# Fitting a minibinder to an MGMT family protein

The target, an MGMT family protein from Terriglobia, poses a problem of mixed chemistry. One of its helices exposes a leucine and a phenylalanine among glutamates and arginines. A binder has to cover that greasy surface while leaving the nearby charges either in water or paired with suitable partners.

Target sequence: MTLPQAIARVIRTIPHGKVSTYGAIARAAGSPGAARQVVATLRKTPGLPWHRVLGAGGSIRLPGESGLEQRFRLEQEGVRFRGRRVDMAEFEHSFSARRKAARPPVKKAQVRKKSDR

Starting minibinder, 71 residues: MSYEEQDRAAARAAAKMTLEDLTKIIYEVMAEMDRRGTRLSRGAWEVYREAFAKSLAERMRRNGRGDERPQ

Backbone model:
């Protein structure tokens, strides 16, 4: 899988009403520091939720009308802004979230609790 | 001028504005808020934002563009 393909896949996982940053996406795609490739992928790949991708600190990096379109689309998804920045504490998506691992109880194959004394 | 009067004035002004004009004034408002911490009437800010959203939605319907990055 190429880096642009990995980046596109990561971007597609950002849910409705959540956001990420160019840097976080590059890290999640396996290439820390490749934020420019995230921009390039967004420009070349139609159908990505580009409006969910922000600069550091939740900043909109697109200029002019395009930047306001991004804000409008995010607000329609319920994303809130504090001034010019998205409230990242509430709306930033985490790519490293795992399914919560069930911890096996130590009561079956390990009989050292109560029963074998 | 009361906040209600400011809101009505902003609505009248916004109704006459193109998308380009709304873009300029919205960025000026945001830059002033960032630069000085000045608080504008919340209603006036929301009036301009709402006018922009309406104009953008109309343009998107005419053009048929939905999900392409504008840049």
């Amino acid at each position: 899988m190429t880096l642009p393909q990995a980046i596109a896949r990561v971007i597609r996982t950002i849910p409705h009403g959540k956001v990420s940053t160019y840097g976080a996406i590059a890290r999640a795609a396996g290439s820390p520091g490749a934020a420019r490739q995230v921009v390039a992928t967004l420009r070349k790949t139609p159908g990505l939720p580009w409006h969910r991708v922000l600069g550091a600190g939740g900043s909109i990096r697109l200029p002019g009308e395009s930047g306001l379109e991004q804000r409008f689309r995010l607000e329609q998804e319920g994303v809130r802004f504090r001034g010019r920045r998205v409230d990242m504490a509430e709306f930033e998506h985490s790519f490293s979230a795992r399914r919560k691992a069930a911890r096996p109880p130590v009561k079956k194959a390990q009989v050292r609790k109560k029963s074998d004394r | 001028m009361s906040y209600e009067e400011q809101d009505r004035a902003a609505a009248r002004a916004a109704a006459k504005m193109t998308l380009e004009d709304l873009t300029k004034i919205i960025y000026e408002v945001m830059a002033e808020m960032d630069r000085r911490g000045t608080r504008l009437s919340r209603g006036a800010w929301e009036v301009y934002r709402e006018a922009f959203a309406k104009s953008l939605a109309e343009r998107m319907r005419r053009n048929g563009r939905g999900d392409e990055r504008p840049q």

All structures and outcomes described here were predicted by a model, and none was checked in the laboratory. The starting binder met the target through its second and third helices and a C-terminal loop. Each variant was made from the current lead, meaning the best design so far, and compared with it.

## The contact face of helices 2 and 3

Tyr27Leu in helix 2, together with Arg59His in helix 3, lowered predicted affinity. In the current lead, Tyr27 donated a hydrogen bond to the backbone of target Gly64 and lay against target Leu68, while Arg59 formed a salt bridge with target Glu65. Leucine has no hydroxyl, and histidine is shorter than arginine and mostly neutral, so either loss could have mattered. The model could not place this variant reliably, which left its new contacts unknown.

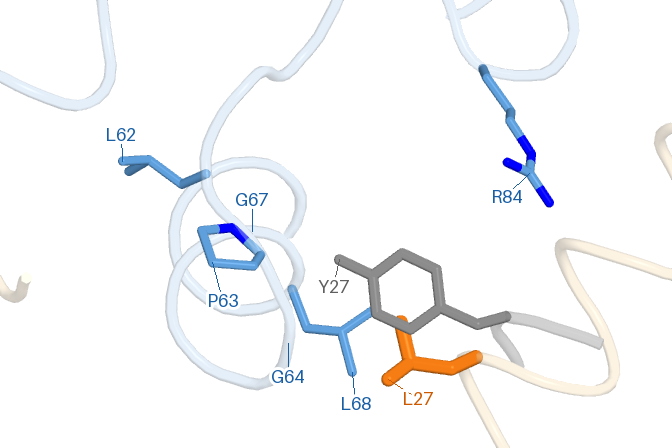
Binder mutation Tyr27Leu near target Gly64 and Leu68, with the old side chain in gray, the new one in orange and target residues in blue. Here and below, any dashes link polar atoms that lie close in one sampled model; the description keeps to bonds found in a majority of the models.

The helix 3 pair Phe52Leu and Arg59Tyr was also expected to hurt. Binder Phe52 had rested on target Glu65 and Leu68, and leucine offers a smaller hydrophobic surface. Tyrosine, for its part, cannot supply the positive charge that had paired with Glu65. With no dependable pose for the variant, both explanations remained inferences.

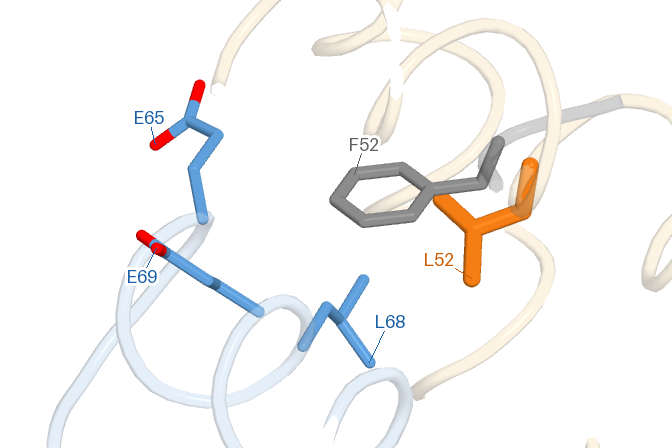
Binder mutation Phe52Leu beside target Glu65, Leu68 and Glu69.

With Ile26Arg in helix 2 and Asp67Ser in the loop, the binder was less likely to bind, by the model. Ile26 had touched target Leu68, whereas Asp67 only grazed target Leu48, Trp50 and Arg73. Forcing a charge against a leucine seemed the likelier cost, but the mutations were not separated and the new pose was uncertain.

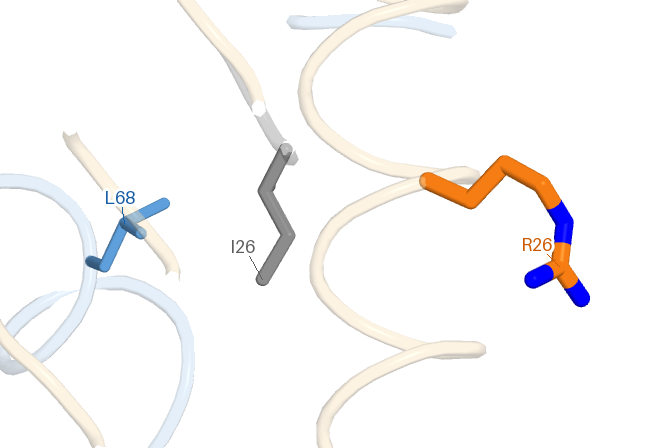
Binder mutation Ile26Arg near target Leu68, with the variant laid onto the earlier design's pose.

Combining Asp34Tyr in helix 2 with Arg49Asn in helix 3 gave far lower predicted affinity. Both original residues had made salt bridges, Asp34 with target Arg84 and Arg49 with target Glu75. No trustworthy complex emerged, but neutral replacements would give up that charge pairing, a plausible reason for so large a drop. The starting design remained the current lead.

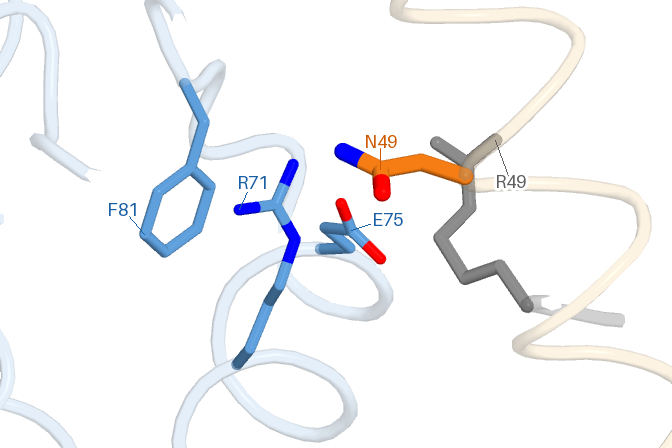
Binder mutation Arg49Asn near target Arg71 and Glu75, with the variant superimposed on the earlier design's pose.

Met60Tyr, in helix 3, raised predicted affinity and was carried forward. The methionine had only brushed target Glu69 and Arg73, but the tyrosine lay against Glu69 and hydrogen-bonded to it. Binder Ile26 also gained contact with target Phe72. Tyrosine probably suited this spot because its ring can cover a glutamate's carbon stem while its hydroxyl offers a polar partner.

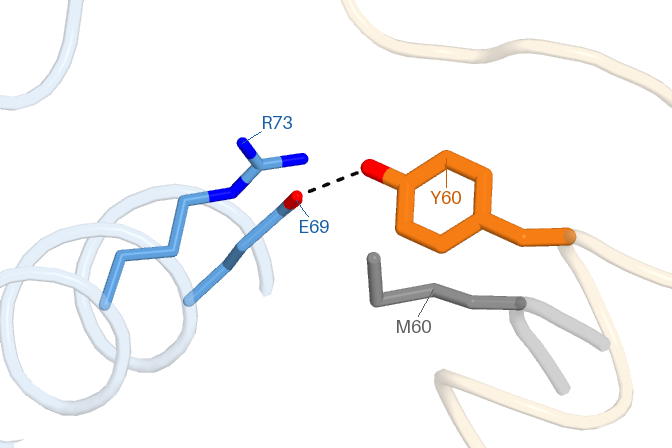
Binder mutation Met60Tyr beside target Glu69 and Arg73.

Thr23Asn in helix 2, paired with Arg59Tyr, was expected to hurt badly. Binder Thr23 had nestled against target Gly64, Glu65 and Leu68, a setting that may suit its methyl group better than asparagine's polar amide. The variant, which could not be positioned with confidence, also lacked the arginine that paired with Glu65, so the loss could not be assigned to either mutation.

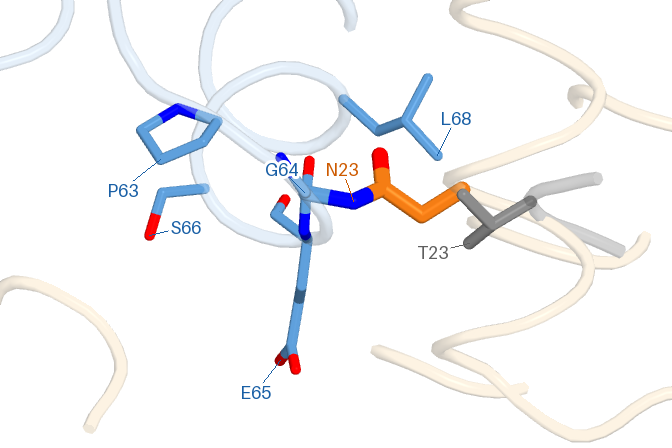
Binder mutation Thr23Asn near target Gly64, Glu65 and Leu68.

Tyr27Lys alone made binding far less likely, by the model. Although the resulting pose was unreliable, this single mutation showed that the position mattered in its own right. A flexible, charged lysine presumably could not replace a rigid ring that both covered target Leu68 and held a hydroxyl against the backbone of target Gly64.

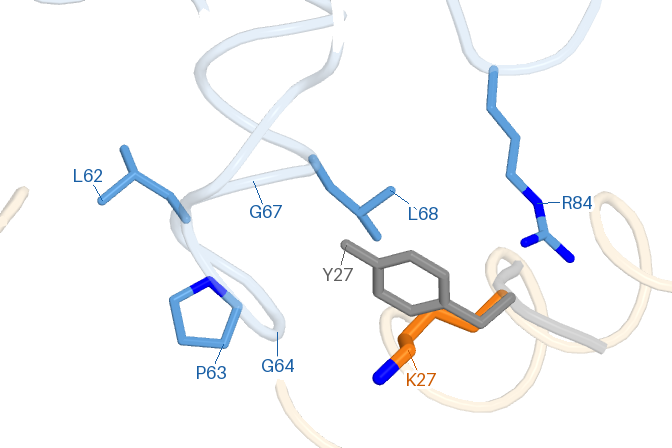
Binder mutation Tyr27Lys near target Gly64, Leu68 and Arg84.

Predicted affinity also fell sharply with Phe52Arg. In the current lead, the binder's phenylalanine touched target Glu65, Leu68 and Phe72. Arginine might in principle pair with a nearby glutamate, but stripping water from its charge beside hydrophobic side chains probably cost too much. The model found no convincing arrangement for it.

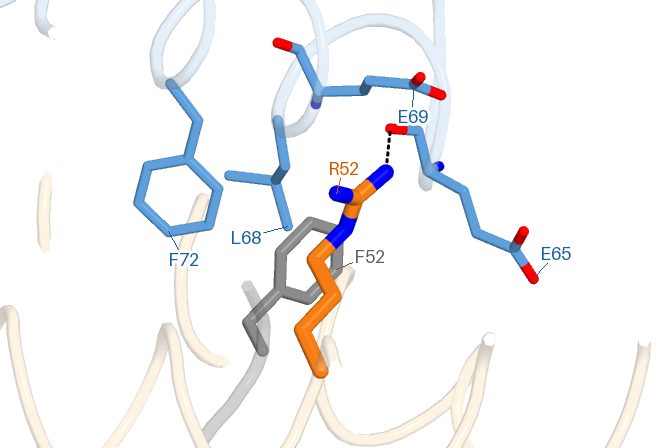
Binder mutation Phe52Arg among target Glu65, Leu68, Glu69 and Phe72.

## Around target Arg71, Phe72 and Glu75

Trp45Tyr, in helix 3, was expected to help and became part of the current lead. The tryptophan had leaned on target Phe72. Tyrosine kept that contact, settled against target Glu75 and hydrogen-bonded to both Glu75 and target Arg71, while binder Met30 gained contact with Arg71. A smaller ring with a polar tip apparently fitted this boundary between greasy and charged surface.

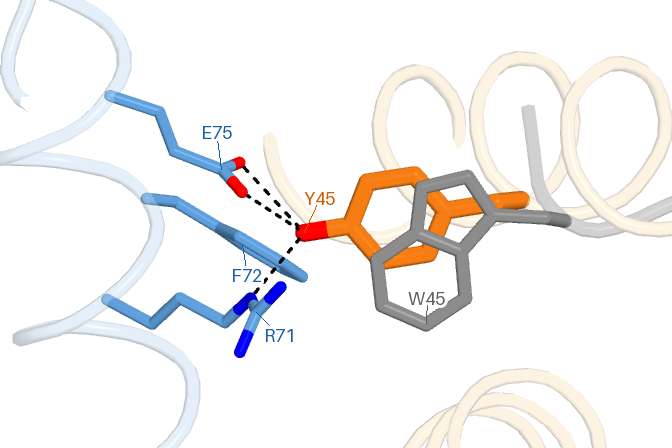
Binder mutation Trp45Tyr beside target Arg71, Phe72 and Glu75.

Met30Trp in helix 2, with Gln71Asp at the binder's C-terminus, left predicted affinity far lower. Tryptophan retained the methionine's contacts with target Arg71 and Arg84 and added target Leu68, yet binder Tyr45 lost its hydrogen bond to target Glu75. The terminal aspartate gave up the glutamine's contact with target Leu62 and only skimmed target Pro63 and Ser66. The bulky ring may have disturbed its neighbors, or the new charge may have been unwelcome. An added contact did not guarantee a better design.

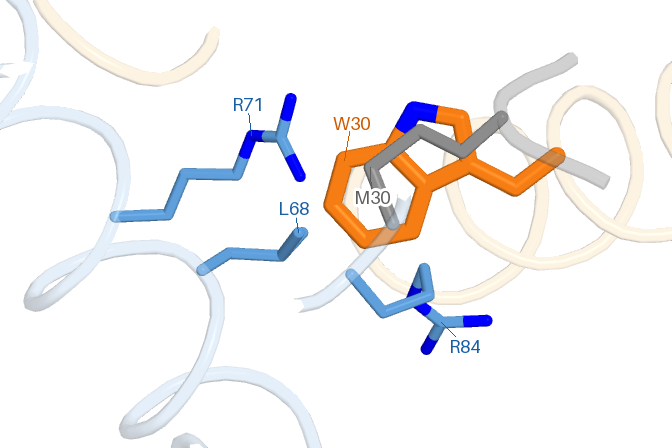
Binder mutation Met30Trp near target Leu68, Arg71 and Arg84.

Ala53Met, in helix 3, made the design more likely to bind, by the model, and was kept. Alanine had made no lasting contact, whereas methionine reached target Phe72. A longer, pliable hydrophobic chain can mold itself to an aromatic ring, and that seemingly outweighed a lost contact between binder Glu68 and target Pro46.

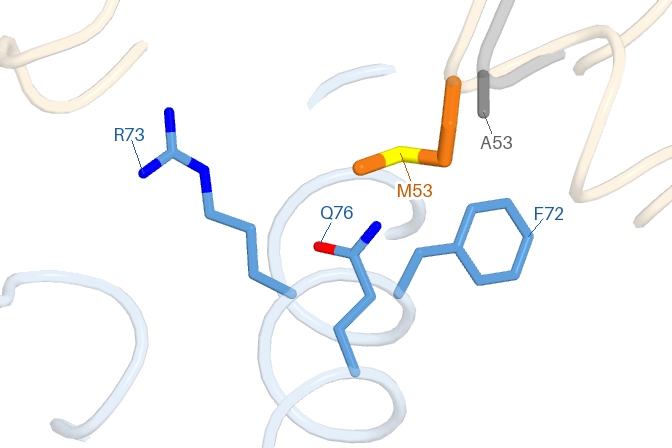
Binder mutation Ala53Met near target Phe72, Arg73 and Gln76.

## The periphery and the C-terminal loop

Ala9Val in helix 1 and Asp21Glu in helix 2 together left predicted affinity about the same and were not kept. Neither position engaged the target steadily before or after. Binder Phe52 lost a contact with target Glu69, at no evident cost.

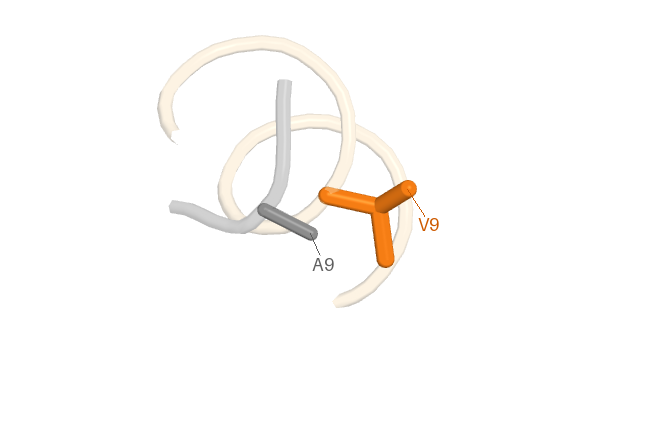
Binder mutation Ala9Val, with no target residue close enough to be drawn.

Gln71Ile was expected neither to help nor to hurt. In the current lead, the binder's terminal glutamine made only glancing contact with target Arg43, Leu62, Pro63 and Ser66, and isoleucine made none that persisted. There was probably little side-chain interaction to lose.

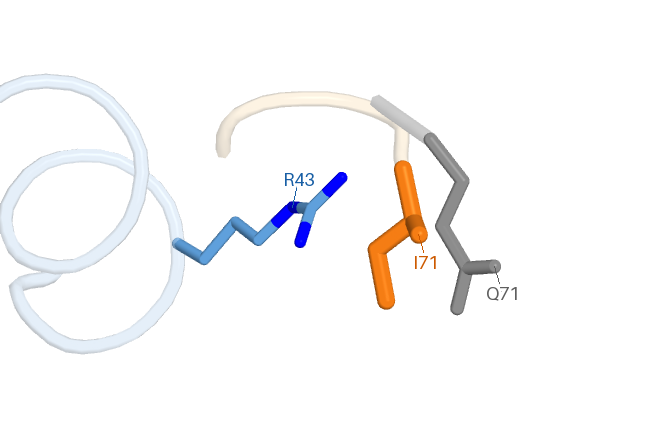
Binder mutation Gln71Ile near target Arg43.

The loop mutation Arg69Phe likewise made little difference to predicted affinity. The binder's arginine had hydrogen-bonded to target Tyr22 and lain against target Leu42, Trp50 and Leu62, but sat close to the like charge of target Arg43. Phenylalanine preserved the hydrophobic contacts and touched Arg43. Relief from repulsion may have offset the missing hydrogen bond.

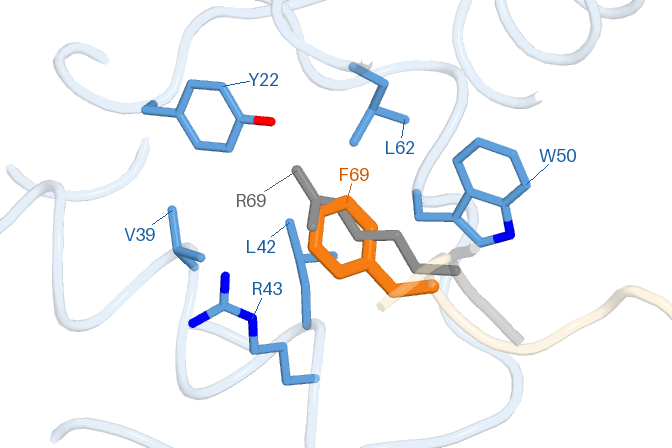
Binder mutation Arg69Phe among target Tyr22, Leu42, Arg43, Trp50 and Leu62.

With Lys16Arg in helix 1, the model rated binding about as likely as before, and the current lead stood. The swap conserved charge at a position where neither residue held on to the target. A salt bridge appeared between binder Asp67 and target Arg73 without any clear benefit.

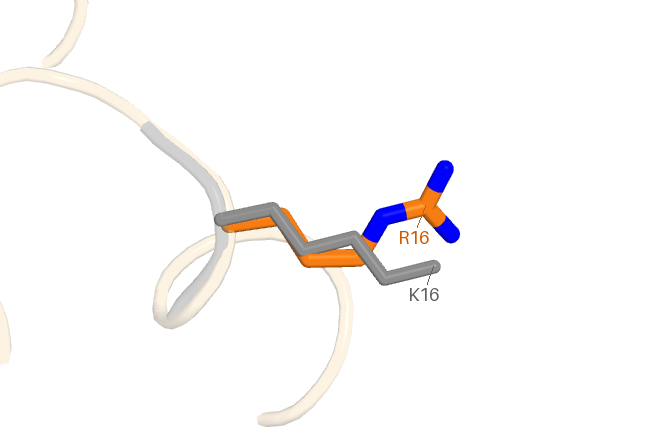
Binder mutation Lys16Arg, with no target residue near enough to show.

Asp7Leu in helix 1 and Ala44Leu in helix 3 together gave higher predicted affinity, and both were carried forward. Neither position made steady contact with the target before or after, so the contacts did not explain the gain. An effect on the binder's own fold was possible, but neither mutation could be credited alone.

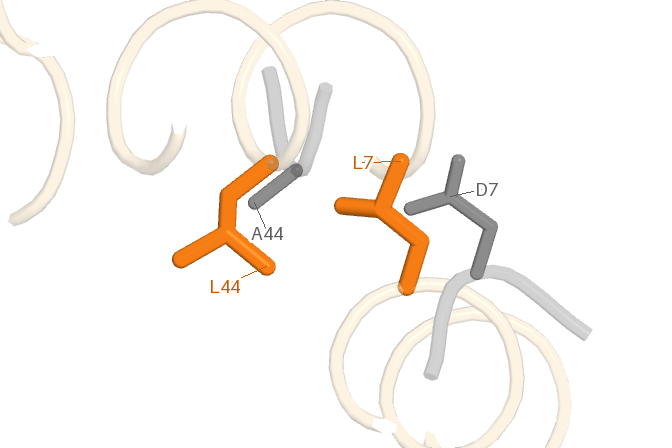
Binder mutations Asp7Leu and Ala44Leu, with no target residue close enough to be drawn.

Back in the loop, Asp67Asn left predicted affinity essentially unchanged. The binder's aspartate had sat against target Gly47, joined to it by a hydrogen bond between their backbones. Asparagine lost the packing but kept that bond, which needs no particular side chain.

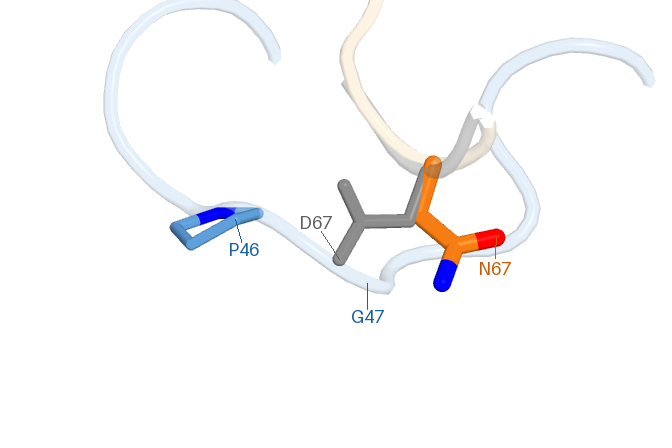
Binder mutation Asp67Asn beside target Pro46 and Gly47.

Asp67Val was also predicted to be roughly neutral. Valine had no stable contact with the target, so even the backbone bond was gone. Binder Gln71 gained contact with target Leu62, while binder Arg69 lost both its contact with target Leu42 and its closeness to target Arg43. The loop seemed able to trade one set of modest interactions for another, and the current lead kept its aspartate.

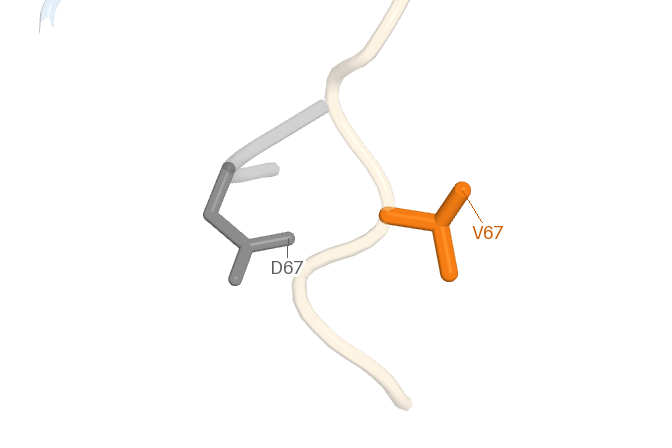
Binder mutation Asp67Val, with the old binder laid onto the new pose and no target residue near enough to show.

## Helix 2 against target Leu68

Ile26Met had no appreciable effect on predicted affinity and was not adopted. Methionine touched target Leu68 and Phe72 just as isoleucine had, and binder Met30 gained contact with Leu68. Set beside the earlier arginine variant, which carried a second mutation, this tentatively suggested that hydrophobic character mattered more here than exact shape.

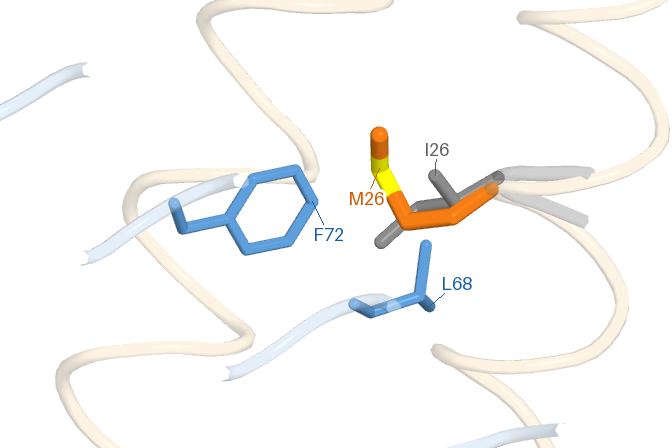
Binder mutation Ile26Met beside target Leu68 and Phe72.

## The whole interface

The best design carried Asp7Leu, Ala44Leu, Trp45Tyr, Ala53Met and Met60Tyr. Its predicted affinity was far higher than that of the starting design, and its interface was modelled with confidence.

Final sequence: MSYEEQLRAAARAAAKMTLEDLTKIIYEVMAEMDRRGTRLSRGLYEVYREAFMKSLAERYRRNGRGDERPQ

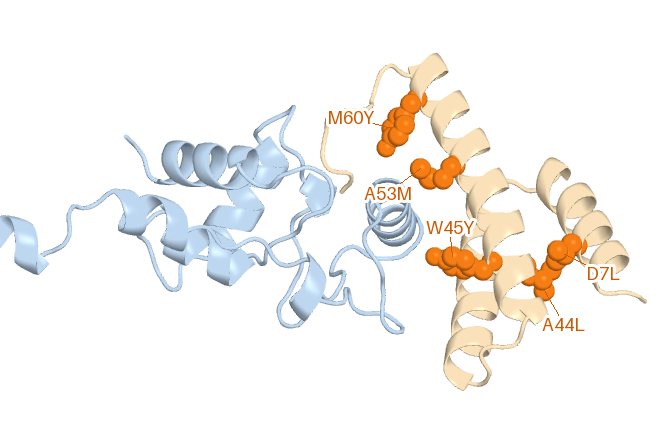
The whole final complex, with the target in pale blue, the binder in pale orange and side chains that differ from the start as orange spheres.

The predictions favored a hydrophobic center over target Leu68 and Phe72, built from binder Phe52, isoleucine or methionine at position 26, and the reach of methionine at 53. Around it they favored tyrosines that combined packing with hydrogen bonding: binder Tyr27 to the backbone of target Gly64, Tyr45 to target Arg71 and Glu75, and Tyr60 to target Glu69. The best design also kept binder Thr23 and Met30, along with salt bridges from binder Asp34, Arg49 and Arg59 to target Arg84, Glu75 and Glu65, respectively, although these positions were changed only in pairs.

The loop tolerated several single mutations without gaining from them. The clearest things to avoid, by the model, were positive charges in place of the binder's rings at 27 and 52. With less certainty, the predictions also argued against a charge at 26, extra bulk at 30 and neutral replacements for the residues that paired with the target's charged rim.